The target is the protein component of ribonuclease P from a Hydrogenedentes bacterium, part of the enzyme that trims the 5′ ends of precursor tRNAs.

Target sequence: MPGPQAFPRHERLTRKRDFETAFKSGRRSVGSAFICYVARRESQGRKFGFAVSRKVGTAVIRNRVKRYLREFFRTHRAQIDDDTHIVVVARPAAANAGYDQCVREMRRLLGEVEVMHG

The starting binder was a nanobody: DVQLVESGGGLVQPGGSLRLSCAYSGSISSNPAMDWYRQAPGKERELVAGIQSRDSRYADSTNYADSVKGRFTISRDSAKNTVYLQMNSLKPEDTAVYYCNAQSYTYDDHYEYWGQGTQVTVSS

The site lay where a target helix, carrying K16, F19, F23 and K24, met strands bearing R28, I35, Y37 and V89, with R91 in a nearby loop. Numbering is sequential along each chain and follows no antibody scheme. All structures and binding outcomes here were computed, and none was measured.

## Design 1: G50L/R54K/Y107W/H110R

In the binder's CDR2, G50 grazed target R28, and R54 hydrogen-bonded to the target's S25 backbone. In CDR3, Y107 contacted target K16, F19 and E20, while H110 rested on target V89. With all four replaced, computed binding went down sharply.

L50 reached target V30, W107 added target R15, and R110 moved to target A51. However, K54 found no stable partner, and binder D55 lost its backbone bond to target K24. A looser CDR2 may have outweighed the added packing.

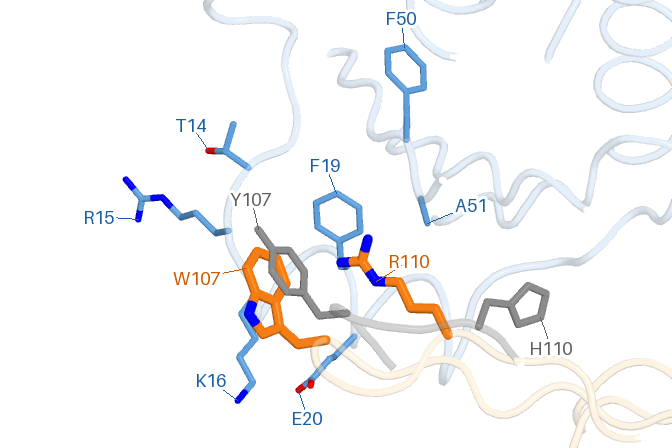
Y107W and H110R, with old side chains in gray, new ones in orange, and target residues including K16, F19 and A51 in blue. Only one of the repeated predictions is pictured each time, with dashes for its possible hydrogen bonds; the text follows the consensus of the predictions, so the two can differ.

## Design 2: N31I/D55Y/D108R/H110Y

Binder N31, in CDR1, had no regular contact, and D55 paired backbone to backbone with target K24. D108 brushed target K16, and H110 lay against target V89. These substitutions were predicted to boost binding, and the design became the current lead.

I31 remained free, but Y55 kept the backbone bond and also packed against target K24. R108 met target F19, and Y110 covered target S53 and V89. Broader packing probably helped, though no single substitution can be credited.

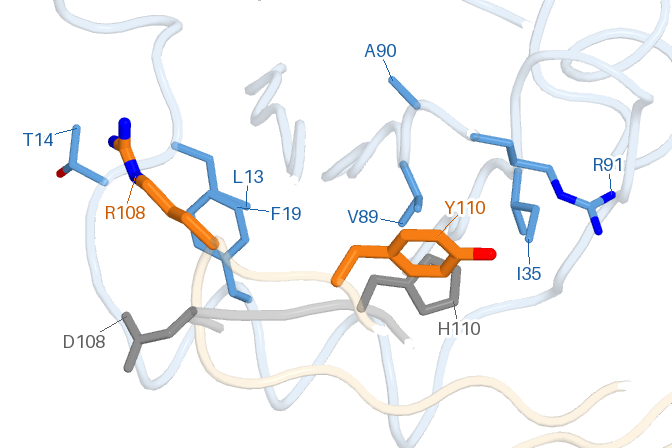
H110Y and D108R near target T14, F19, I35 and V89.

## Design 3: Y107H/E112Q

In CDR3, Y107 lay along target T14, R15, K16 and F19, and E112 formed a salt bridge with target R91. Computed binding fell far below that of the current lead.

H107 made hydrogen bonds to the target backbone but packed less widely, and Q112 held target R91 by a hydrogen bond alone. Losing the charge pair, the larger ring or both could explain the drop.

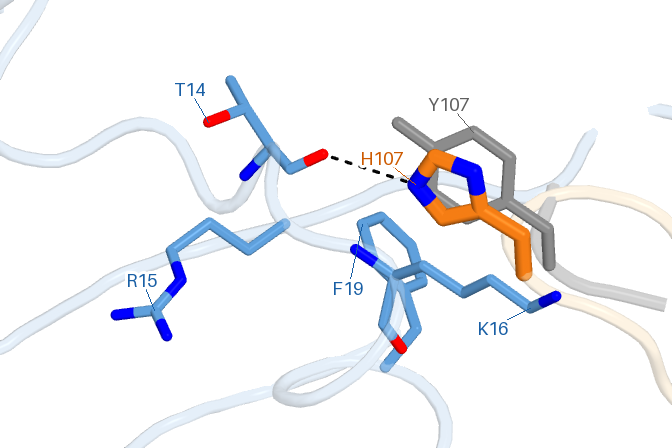
Y107H beside target T14, R15, K16 and F19.

## Design 4: P32V

P32, in CDR1, made no consistent contact with the target. With valine there, computed binding went up, and the substitution was carried forward.

V32 packed against target F23. Binder I31 and R54 also gained contacts with target K24, as did binder Y58 with target S25. A small hydrophobic side chain suits a phenylalanine ring, and removing proline's backbone constraint may have let the loop settle against the helix.

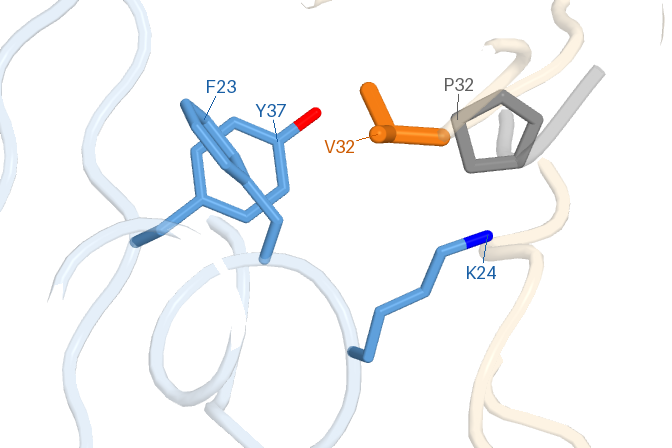
P32V with target F23, K24 and Y37.

## Design 5: R54L/E112L

Binder R54 leaned on target K24 and bonded to the S25 backbone, while binder E112 paired with target R91. The two leucines were predicted to diminish binding greatly.

L54 lost steady contact, L112 merely rested against target R91, and binder I31, Y55 and Y105 each gave up an interaction. Leucine's side chain offers neither charge nor hydrogen bonds, which probably suited these polar positions poorly.

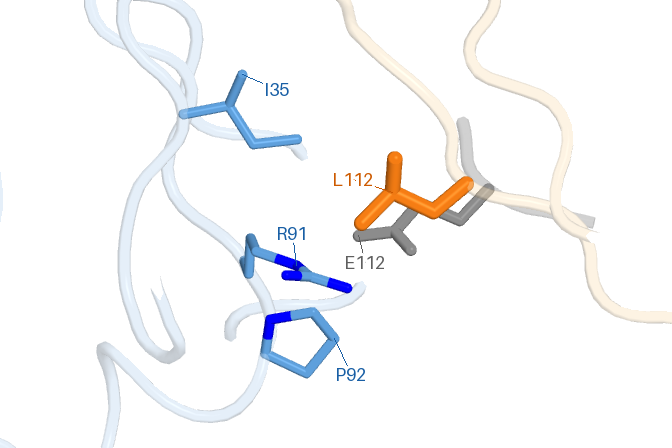
E112L near target I35, R91 and P92.

## Design 6: D35S/S53F/Y105P/E112F

Binder D35, in CDR1, and E112 formed salt bridges with target R28 and R91, respectively. The backbone of S53, in CDR2, bonded to target K24, and Y105, in CDR3, covered target F19 and F23. Computed binding went down.

The nanobody adopted a different pose, with S35 disengaged, F53 and P105 only skimming the surface, and F112 against target K55 and P92. Losing both salt bridges is a plausible cause, but the rearrangement obscures individual effects.

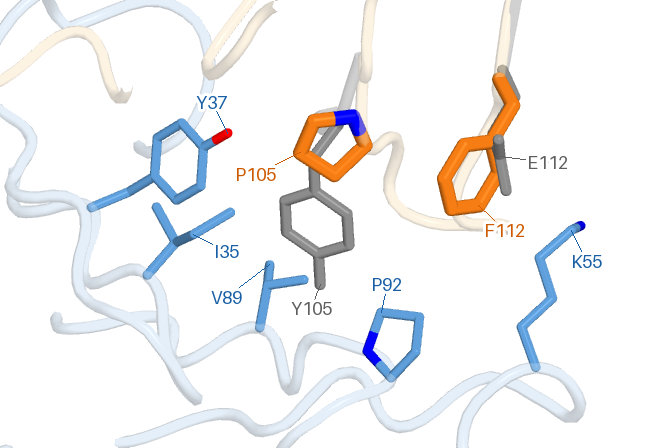
Y105P and E112F near target Y37, K55, V89 and P92, with the old binder laid onto the new pose.

## Design 7: S53I/Q103H

Binder S53 bonded through its backbone to target K24, and Q103, in CDR3, hydrogen-bonded to target R28 and Y37. Computed binding went up, making this the current lead.

I53 touched the helix only lightly, and H103 kept just the bond to target R28. Binder V32 gained target Y37, and R54 moved its hydrogen bond to target G26, while binder Y107 let go of target T14. These mixed changes do not clearly explain the gain.

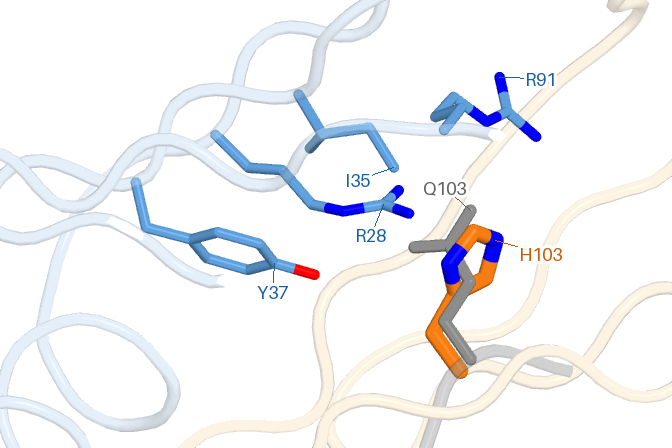
Q103H among target R28, I35, Y37 and R91.

## Design 8: R54K/Y58L/Y105R/Y110S

In CDR2, R54 contacted target K24 through G26, and Y58 sat on target S25. Binder Y105 covered target F19, E20 and F23. Y110 now packed against target F23, Y37 and V89 and hydrogen-bonded to that Y37. Replacing the four was predicted to diminish binding.

K54 still bonded to the target backbone, and R105 took over Y110's partners, but L58 and S110 hardly reached the target. Binder Q52 also lost contacts. Stripping away three aromatic rings probably cost more than the arginine recovered.

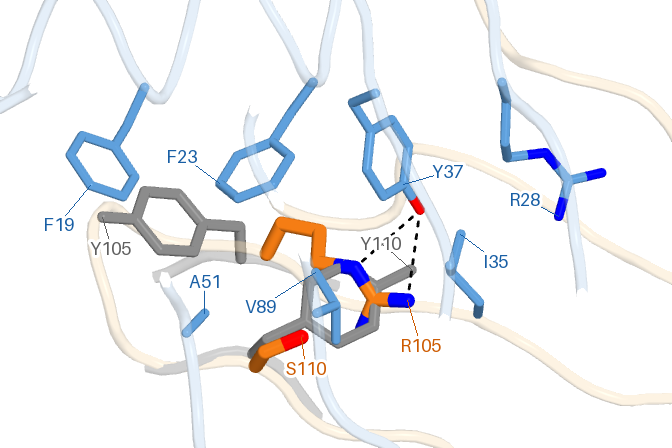
Y105R and Y110S with target F19, F23, Y37 and V89.

## Design 9: Y55W/R108N

Binder Y55 lay on target K24 and S25, while R108 bonded to the target's T14 backbone and touched its K16. Computed binding was essentially unchanged, so the current lead stayed.

W55 preserved the backbone bond to target K24 and spread onto E20 and T21, whereas N108 retained little contact. A gain and a loss may have cancelled, or neither mattered much.

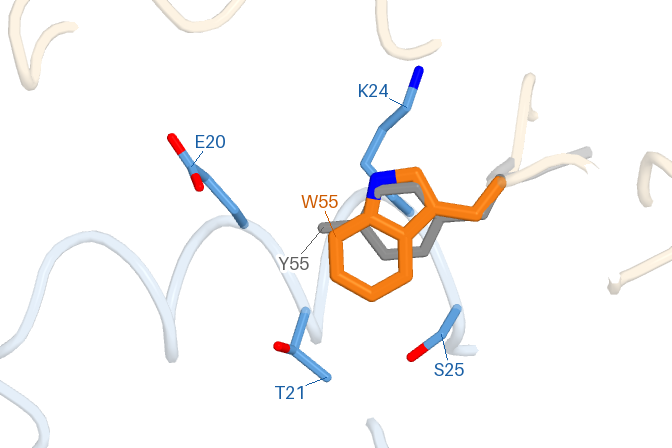
Y55W alongside target E20, T21, K24 and S25.

## Design 10: V32A/D35Y/H103F/R108N

Binder V32 nestled against target F23, K24 and Y37. D35 and H103 both held target R28, and R108 contacted target T14 and K16. Computed binding went down steeply.

No reliable pose emerged, so new contacts could not be assigned. Replacing two polar partners of target R28 with bulky rings may have contributed, as may shrinking the valine.

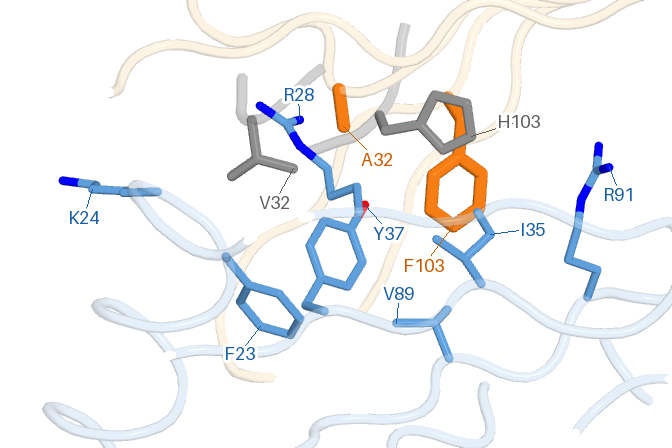
H103F and V32A with target F23, K24, R28 and Y37.

## Design 11: Y110F

Binder Y110 sat against target F23, Y37 and V89, with a hydrogen bond to that Y37. Removing only its hydroxyl was predicted to diminish binding.

F110 packed against target I35 and V89 instead, and binder H103 lost its bond to target R28. The hydroxyl probably helped to position the ring.

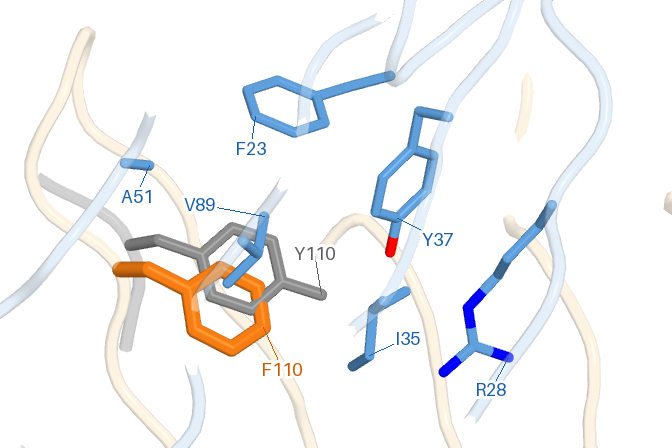
Y110F near target F23, I35, Y37 and V89.

## Design 12: Y110H

The same tyrosine, spanning target F23, Y37 and V89, reverted to the starting histidine. Computed binding went down.

H110 kept target V89 and made a backbone bond to target S53, while binder Y105 shifted from target F19 and E20 toward the strands. The smaller ring seemed unable to span helix and sheet, suggesting that H110Y had contributed in design 2.

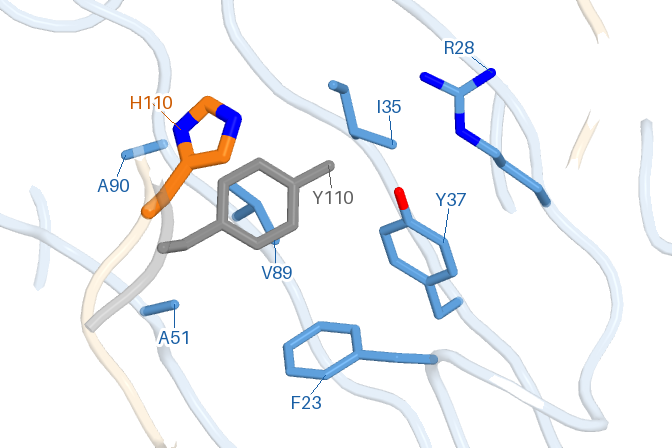
Y110H among target F23, Y37, A51 and V89.

## Design 13: Y110N

Asparagine replaced binder Y110 in the patch formed by target F23, Y37 and V89. This was predicted to diminish binding.

N110 touched only target V89, and binder H103 traded its bond to target R28 for contacts with the vacated Y37 and with V89. A short polar side chain apparently could not replace tyrosine's reach and packing surface.

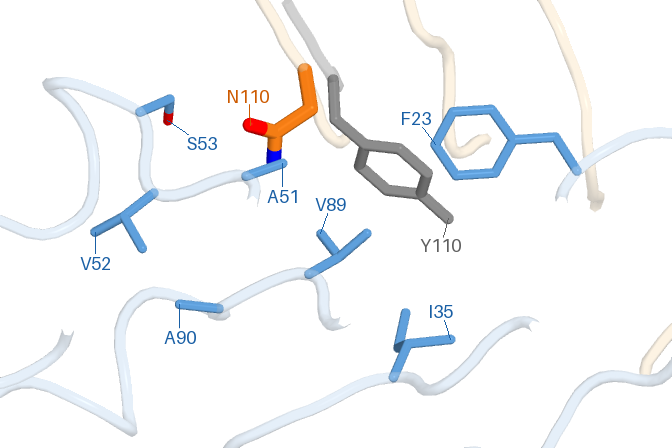
Y110N beside target F23, I35, S53 and V89.

## Design 14: Q52W

Q52, in CDR2, hydrogen-bonded to the target backbone at F23 and G26 and packed against target R27, R28 and Y37. With tryptophan in its place, computed binding went down.

W52 retained only the packing on target R28. Glutamine's flexible amide can both donate and accept hydrogen bonds, an arrangement the bulky indole probably could not reproduce.

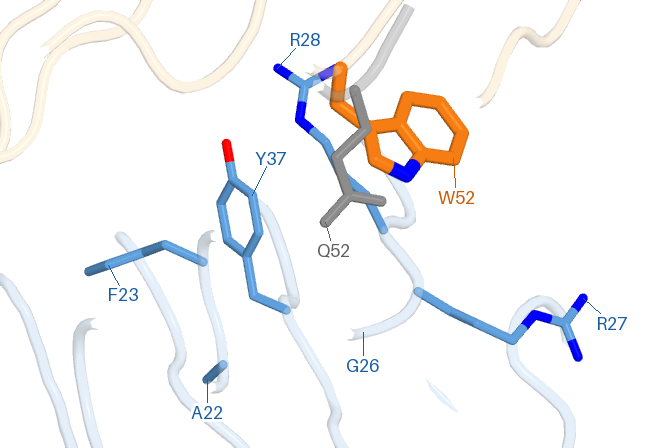
Q52W with target F23, G26, R27, R28 and Y37.

## Design 15: R54S/Y110F

Binder R54 held the end of the target helix from K24 to G26, and Y110 contacted target F23, Y37 and V89. The pair was predicted to diminish binding markedly.

S54 had no lasting contact, binder Y55 lost its backbone bond, and Q52 lost packing. F110 kept tyrosine's packing this time, but not its hydrogen bond. Since the drop exceeded that for Y110F alone, R54 likely helped to hold CDR2 in place.

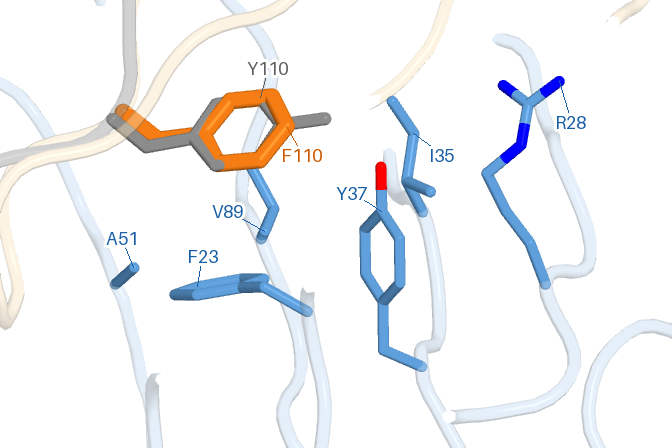
Y110F near target F23, R28, Y37 and V89.

## What this target wants

Design 7 was the best overall, carrying N31I/P32V/S53I/D55Y/Q103H/D108R/H110Y. Its interface was confidently modelled, and its computed binding was far above that of the starting nanobody.

Final sequence: DVQLVESGGGLVQPGGSLRLSCAYSGSISSIVAMDWYRQAPGKERELVAGIQIRYSRYADSTNYADSVKGRFTISRDSAKNTVYLQMNSLKPEDTAVYYCNAHSYTYRDYYEYWGQGTQVTVSS

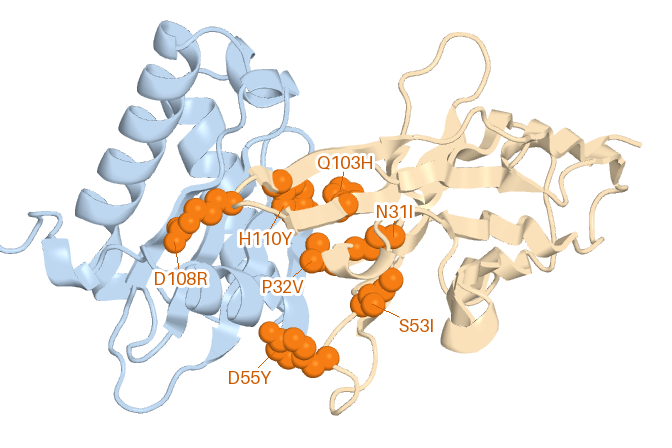
The final complex, with the target in pale blue, the binder in pale orange, and side chains that differ from the start as orange spheres.

The predictions favor covering the target's F23, Y37 and V89 patch with a small hydrophobic residue, valine, at binder position 32 and a tyrosine, hydroxyl included, at 110. At the end of the target helix, they favor polar side chains that reach the backbone, binder Q52 and R54, with either tyrosine or tryptophan at 55.

They also favor acidic partners for the target's arginines, binder D35 for R28 and binder E112 for R91, along with a polar residue at binder position 103 and tyrosine at 105. These preferences are less certain because they came from combined substitutions.

The predictions argue against trimming binder Y110, putting a bulky ring at 52, shortening R54 or removing the salt bridges. Extra packing did not rescue computed binding in designs that lost those anchors.